# Antibody Fv substitutions against an actinomycete helix-turn-helix protein

The starting design was an antibody Fv whose heavy chain (HC) and light chain (LC) loops lay across the helices and connecting loops of a helix-turn-helix domain-containing protein from Actinomycetes. All structures were modeled, so every binding effect should be read as a prediction. Numbering is sequential along each chain.

Target: MQVRDPAVLRRWRKQRRYTQRELGMLVKRSHTTIHALETGKLRTLSEDLAISLASRLEVPWEDLFVERGAFGVSELSTAVQIA

Starting design: VH: QVQLPESGPRLVKPSETLSLTCSVSGESIENSDVMNTWIRQHPGKGLEWIGNIYGNGDTVYSPSLKTRLTISIDTSKNQFYLRLNSATAADTAVYYCARDGEFLVSDGWPYKALGVWGQGTTVTVSS VL: DIVMTQSPLSLPVTPGEPASISCRSSQSLVYDDGYNMLDWYLQKPGQSPQLLIYLASNRASGVPDRFSGSGSGTYFTLKISRVEAEDVGVYYCMQDYQAPNTFGQGTKVEIK

LC CDR1 covered a basic patch, where LC Asp32 formed salt bridges with target Arg10 and Arg13. HC CDR3 lay against target Arg21, His31 and Thr32, and HC CDR2 followed the target loop from Lys41 to Thr44. LC Asp96 paired with target Lys41. Each mutant was made from, and compared with, the best design so far, called the baseline.

## 1. HC G57D and LC Y97N

Combining HC G57D with LC Y97N gave a poorer predicted binder. HC Gly57 had made no steady contact, while the LC Tyr97 backbone had hydrogen-bonded to target His35. The mutant could not be placed reliably. HC CDR2 may have needed glycine's flexibility, but neither substitution was tested alone.

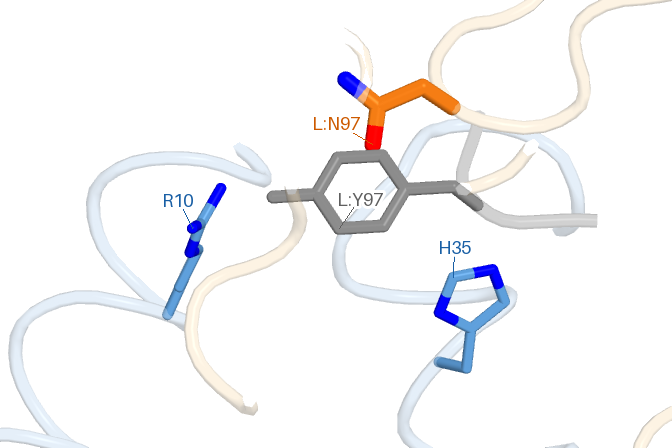
LC Y97N near target Arg10 and His35, with the old side chain gray, the new one orange and target residues blue. Dashes in these pictures mark polar contacts in a single prediction; some don't hold up in repeat predictions, and the text doesn't count them.

## 2. HC M35A and LC D33E

Computed binding went down with HC M35A and LC D33E. HC Met35 had only grazed target Lys41, whereas LC Asp33 had packed on target Thr19 and hydrogen-bonded to the Gln20 backbone. No dependable pose emerged, perhaps because alanine left a cavity or the longer acid no longer fitted.

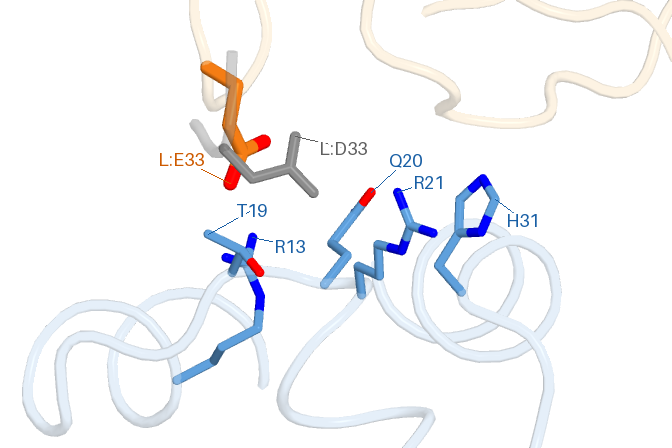
LC D33E near target Thr19, Gln20 and Arg21.

## 3. HC Y61K

HC Y61K was predicted to be neutral and was not retained. Neither side chain at this CDR2 position touched the target consistently, although nearby HC Asp58 gained packing on target Leu42.

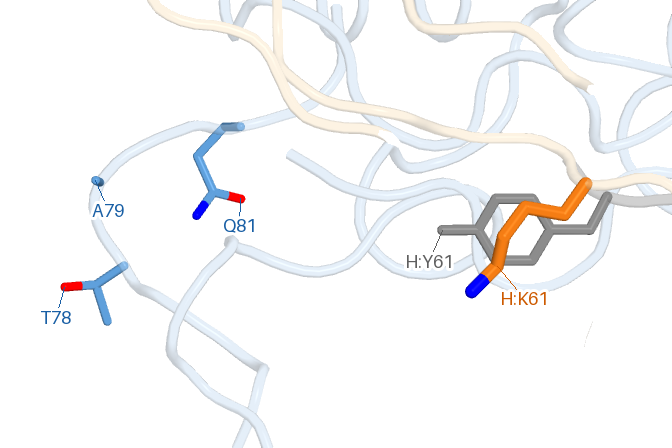
HC Y61K with target Thr78, Ala79 and Gln81.

## 4. LC M37Q and LC Y97D

The mutant carrying LC M37Q and Y97D scored above the baseline and replaced it. In CDR1, LC Met37 had packed on target His31 and His35; glutamine stayed against His35 and hydrogen-bonded to His31. In CDR3, LC Asp97 preserved the backbone hydrogen bond to target His35. An amide beside the histidines and an acid near a basic surface could each have helped.

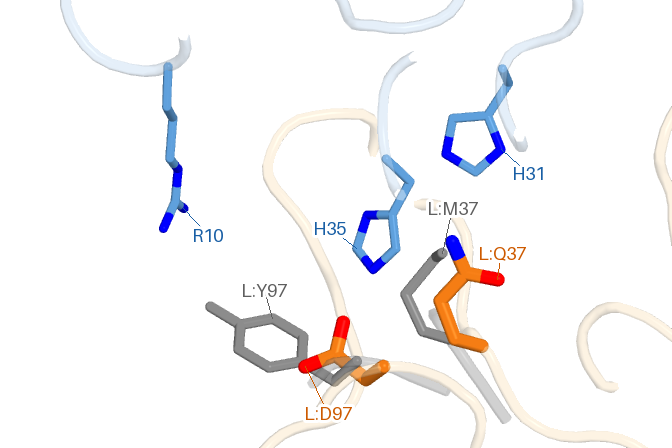
LC M37Q and Y97D with target Arg10, His31 and His35.

## 5. LC Q37Y

LC Q37Y was predicted to be strongly deleterious. It removed the glutamine that had engaged target His31 and His35, and left the binding mode uncertain. Since both methionine and glutamine had fitted here, the rigid ring was probably too bulky.

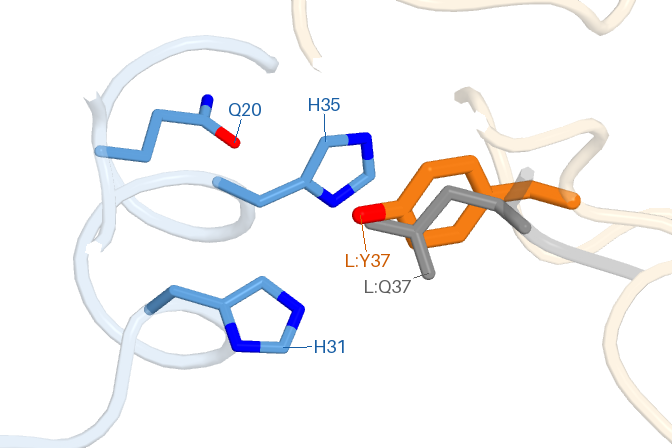
LC Q37Y near target Gln20, His31 and His35.

## 6. HC D58S and HC P110Y

With HC D58S and P110Y, computed binding went up, and both were carried forward. HC Ser58 kept the hydrogen bonds to the target Arg43 and Thr44 backbone, but gave up packing on Leu42 and Arg43 and the bond to the Thr44 side chain. HC Pro110 had made little contact; tyrosine packed on target His31 and Thr32 and bonded to His31 through its backbone. Replacing proline frees a backbone NH, which may have contributed.

Elsewhere, HC Asp33 gained hydrogen bonds to target Ser30 and Thr32, while HC Asp107 lost its salt bridge to target Arg21.

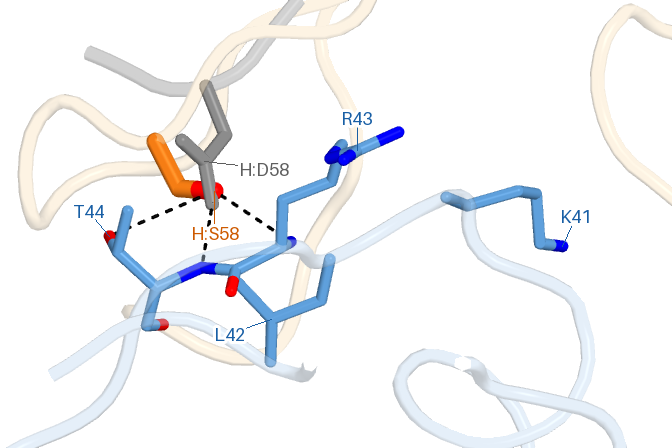
HC D58S beside the target loop from Lys41 to Thr44.

## 7. HC W109Y

HC W109Y produced a better predicted binder, which became the baseline. Both aromatic side chains packed on target Arg21 and His31 from CDR3. The smaller ring may have fitted more easily, but the contacts did not explain the gain.

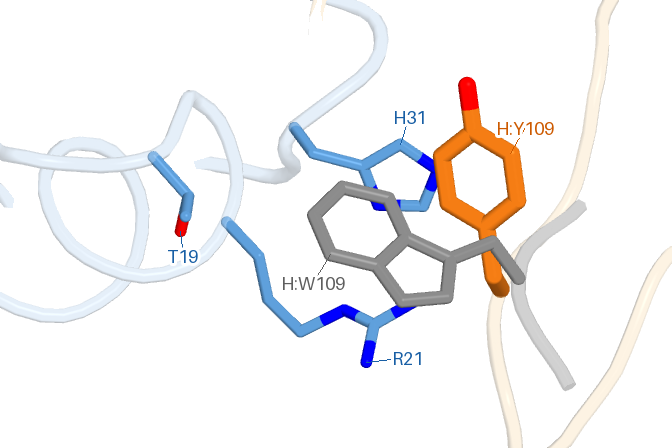
HC W109Y with target Thr19, Arg21 and His31.

## 8. HC D33E and HC Y54F

Together, HC D33E and Y54F scored far below the baseline. In CDR1, HC Asp33 had hydrogen-bonded to target Ser30, Thr32 and Thr33, including the Thr33 backbone. Glutamate kept only the bonds to the Ser30 and Thr33 side chains. HC Phe54 packed on target Lys41 and Leu42 as tyrosine had. The longer acid or the missing hydroxyl could have been responsible.

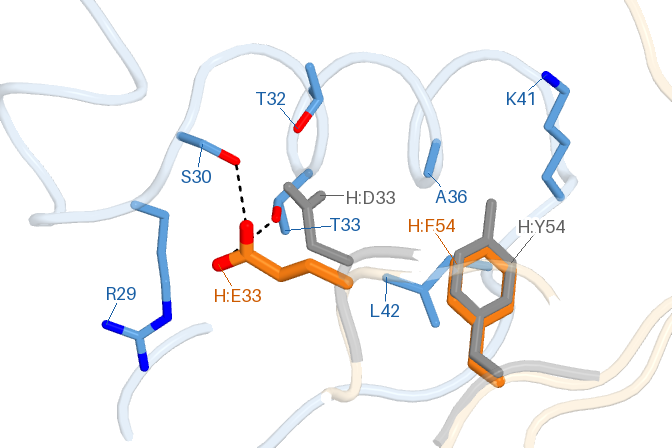
HC D33E and Y54F with target Ser30, Thr32, Thr33, Lys41 and Leu42.

## 9. HC D33Y and LC D32T

Computed binding went down sharply for HC D33Y with LC D32T. The pair removed the acid bonded to target Ser30, Thr32 and Thr33 and the acid paired with target Arg13. The model found no convincing placement, consistent with losing polar anchors on both chains.

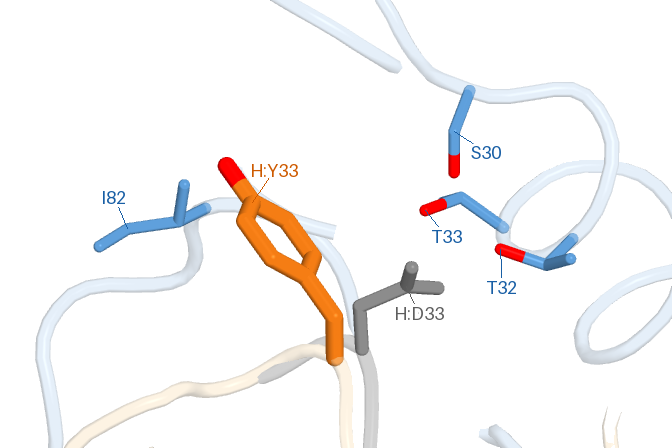
HC D33Y laid onto the baseline pose near target Ser30, Thr32 and Thr33.

## 10. HC D33G and HC N56F

HC D33G with N56F was a much poorer predicted binder. Glycine could not reproduce the side-chain hydrogen bonds of HC Asp33, and phenylalanine lacked the amide with which HC Asn56 had reached the target Thr44 backbone. Either loss might explain why the pose was unresolved.

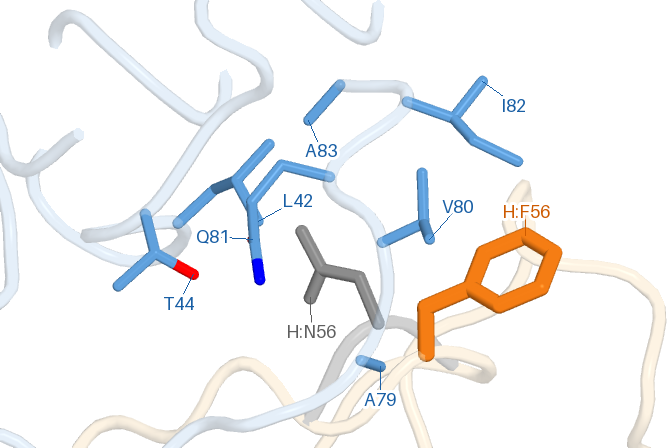
HC N56F laid onto the baseline pose near target Leu42, Thr44 and Ile82.

## 11. HC D33Y and HC S58F

The HC D33Y and S58F mutant scored well below the baseline. Large rings replaced small polar groups facing the target Ser30 region and the Arg43 and Thr44 backbone. No reliable complex was obtained, possibly because of crowding and lost hydrogen bonds.

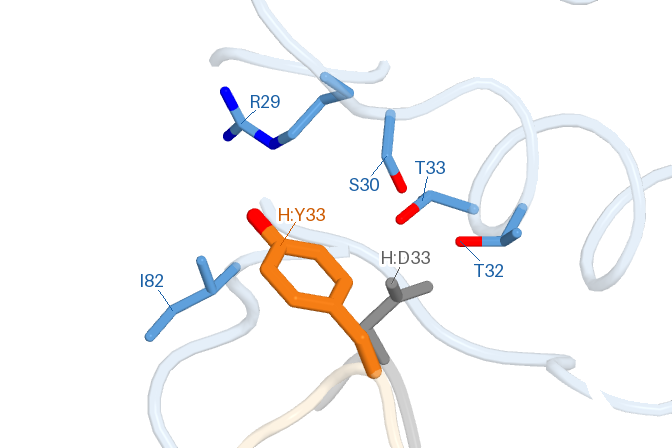
HC D33Y laid onto the baseline pose beside target Arg29, Ser30, Thr32 and Thr33.

## 12. HC S32Y and HC Y54M

Pairing HC S32Y with Y54M was predicted to be highly deleterious. HC Ser32 had just brushed target Leu42, and HC Tyr54 had packed on target Lys41 and Leu42. The mutant's placement was uncertain; added bulk at one position or loss of the flat ring at the other may have disturbed this patch.

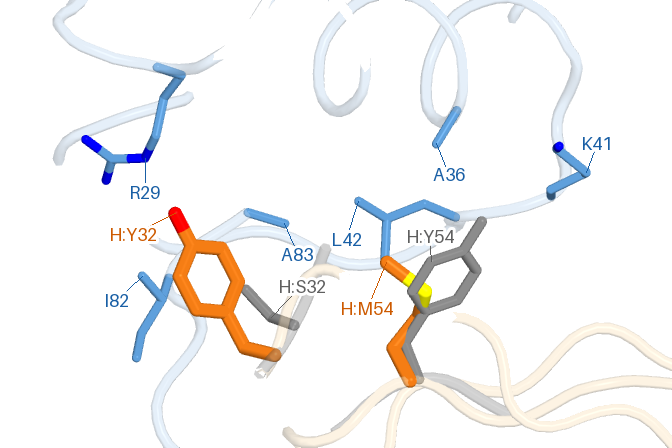
HC S32Y and Y54M laid onto the baseline pose near target Ala36, Lys41 and Leu42.

## 13. HC K112P

HC K112P sent computed binding steeply down. Lysine had packed on target Thr32, and the proline mutant gave no trustworthy pose. Proline both shortens the side chain and restricts the backbone, so it may have distorted CDR3.

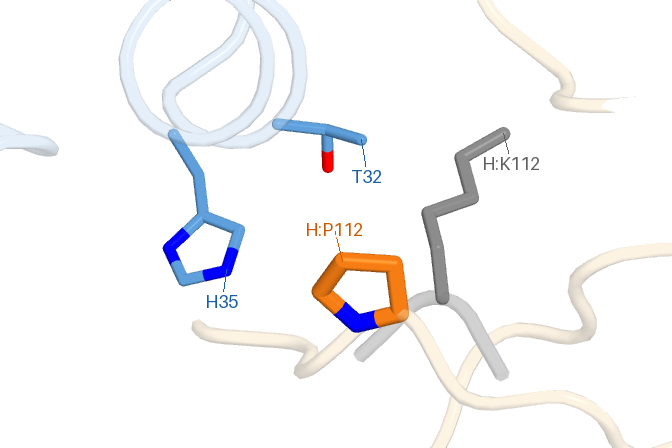
HC K112P near target Thr32 and His35.

## 14. HC D107T and HC Y110T

HC D107T with Y110T scored about level with the baseline and was not kept. At HC 107, both residues made only marginal contact with target Arg21. HC Thr110 preserved the backbone hydrogen bond to target His31, suggesting that this position did not require a ring.

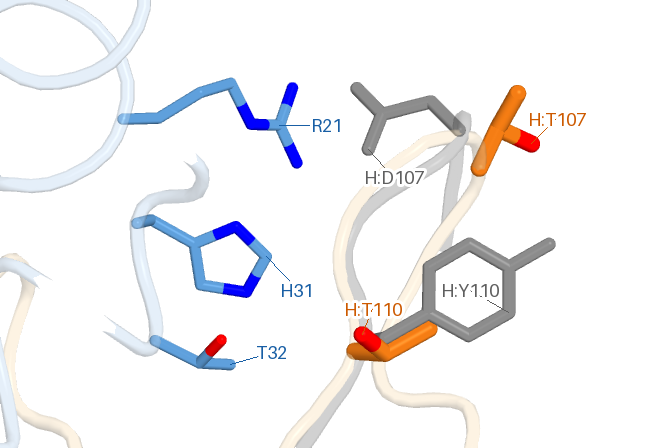
HC D107T and Y110T with target Arg21, His31 and Thr32.

## 15. LC D32Y and LC D33P

LC D32Y and D33P made a far poorer predicted binder. The salt bridge from LC Asp32 to target Arg13 disappeared, as did the light touch of LC Asp33 on target Thr19. Neither new residue held a steady contact, and the pose shifted. Lost negative charge was a plausible cause, though proline could also have reshaped CDR1.

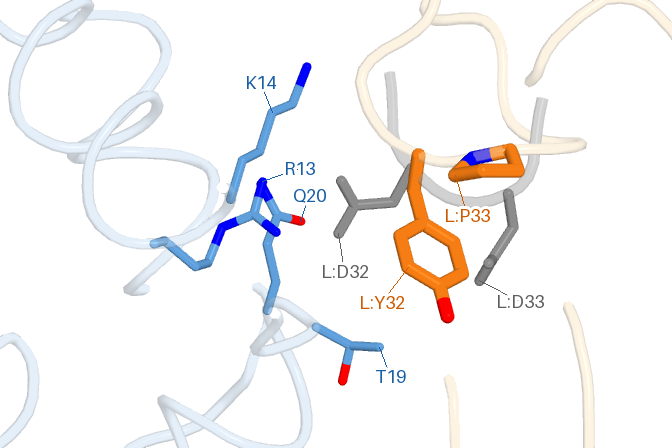
LC D32Y and D33P with target Arg13, Lys14, Thr19 and Gln20.

## 16. HC V60S and LC N101F

HC V60S with LC N101F was predicted to be beneficial and became the baseline. HC Val60 had packed on target Lys41 and Arg43, whereas serine hydrogen-bonded to the target Gly40 backbone. LC Asn101 had by now little contact with target Lys41, but phenylalanine packed on it, presumably along the aliphatic stem.

The pose also shifted. The LC Tyr31 backbone bonded to target Arg13, and LC Asp32 packed on target Thr19 and Gln20, while hydrogen bonds were lost from HC Asp33 to target Ser30 and from HC Asn56 to the target Thr44 backbone. The gain could not be assigned to one substitution.

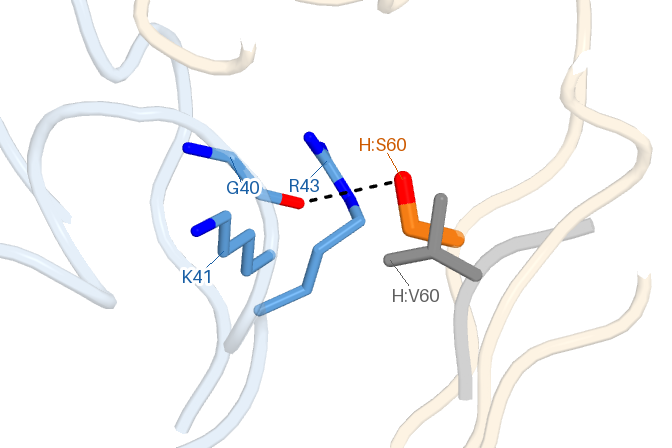
HC V60S with target Gly40, Lys41 and Arg43.

## 17. HC D33E and HC S60T

The combination of HC D33E and S60T scored below the baseline. Both acids at HC 33 touched the target only lightly. HC Thr60 kept the bond to the target Gly40 backbone, added one to the Lys41 backbone and packed on Arg43. These added contacts did not account for the decline.

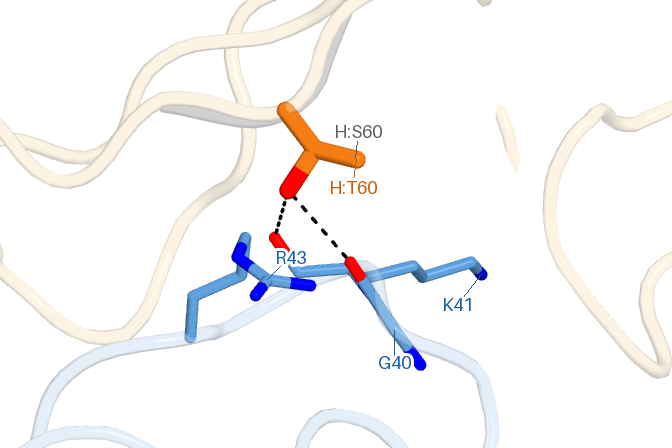
HC S60T beside target Gly40, Lys41 and Arg43.

## 18. HC D33E and HC Y54F

On the current baseline, HC D33E with Y54F was predicted to be strongly deleterious. HC Glu33 merely grazed target Ser30, Thr32 and Thr33, and HC Phe54 still packed on target Lys41 and Leu42. The drop was larger than with D33E and S60T, hinting that the tyrosine hydroxyl mattered, but the contacts revealed no role for it.

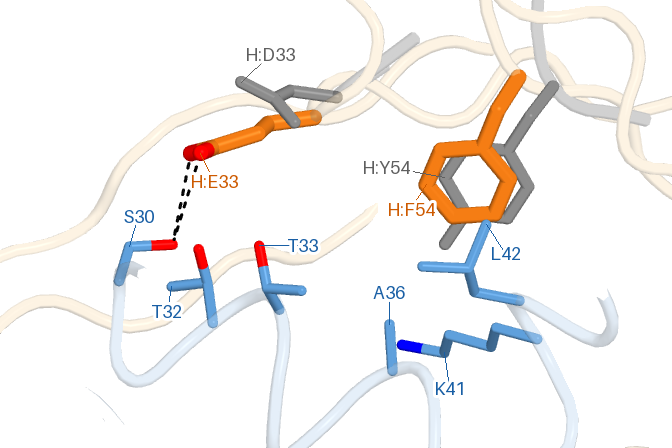
HC D33E and Y54F with target Ser30, Thr33, Ala36, Lys41 and Leu42.

## The final design and the target's preferences

Mutant 16 was the best design overall, carrying HC D58S, V60S, W109Y and P110Y with LC M37Q, Y97D and N101F. It was a far better predicted binder than the start, although its modeled interface was only moderately certain.

Final design: VH: QVQLPESGPRLVKPSETLSLTCSVSGESIENSDVMNTWIRQHPGKGLEWIGNIYGNGSTSYSPSLKTRLTISIDTSKNQFYLRLNSATAADTAVYYCARDGEFLVSDGYYYKALGVWGQGTTVTVSS VL: DIVMTQSPLSLPVTPGEPASISCRSSQSLVYDDGYNQLDWYLQKPGQSPQLLIYLASNRASGVPDRFSGSGSGTYFTLKISRVEAEDVGVYYCMQDDQAPFTFGQGTKVEIK

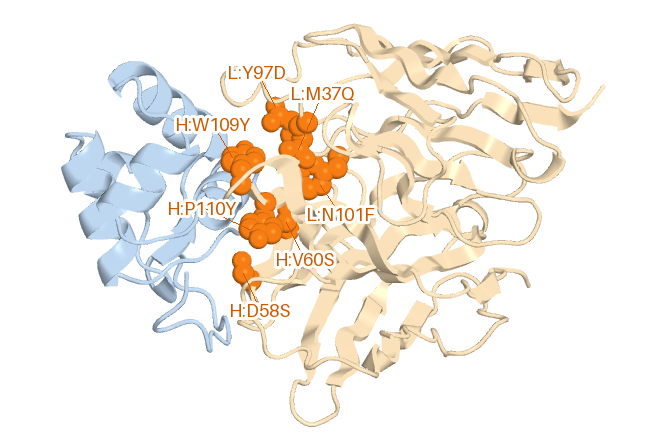
The whole final complex, with the target pale blue, the binder pale orange and side chains that differ from the start as orange spheres.

The predictions favored acids opposite the target's basic residues: in the final model, LC Asp32 paired with target Arg13, LC Asp97 with Arg10 and LC Asp96 with Lys41. Target Lys41 was also enclosed by HC Met35, HC Tyr54 and LC Phe101, while the backbone of its loop was met by small polar side chains, HC Asn52, Ser58 and Ser60.

Around the target histidines, the predictions favored slender LC Gln37 at His35, with LC Tyr31 packed on Gln20 and His35, and tyrosine over tryptophan at HC 109 against Arg21 and His31. HC 110 bonded through its backbone and accepted tyrosine or threonine.

The clearest substitutions to avoid were tyrosine at LC 37 and proline in place of HC Lys112. Every mutant that replaced HC Asp33, HC Tyr54 or LC Asp32, or put phenylalanine at HC 56 or 58, was also a poorer predicted binder, although those changes were tested only in pairs.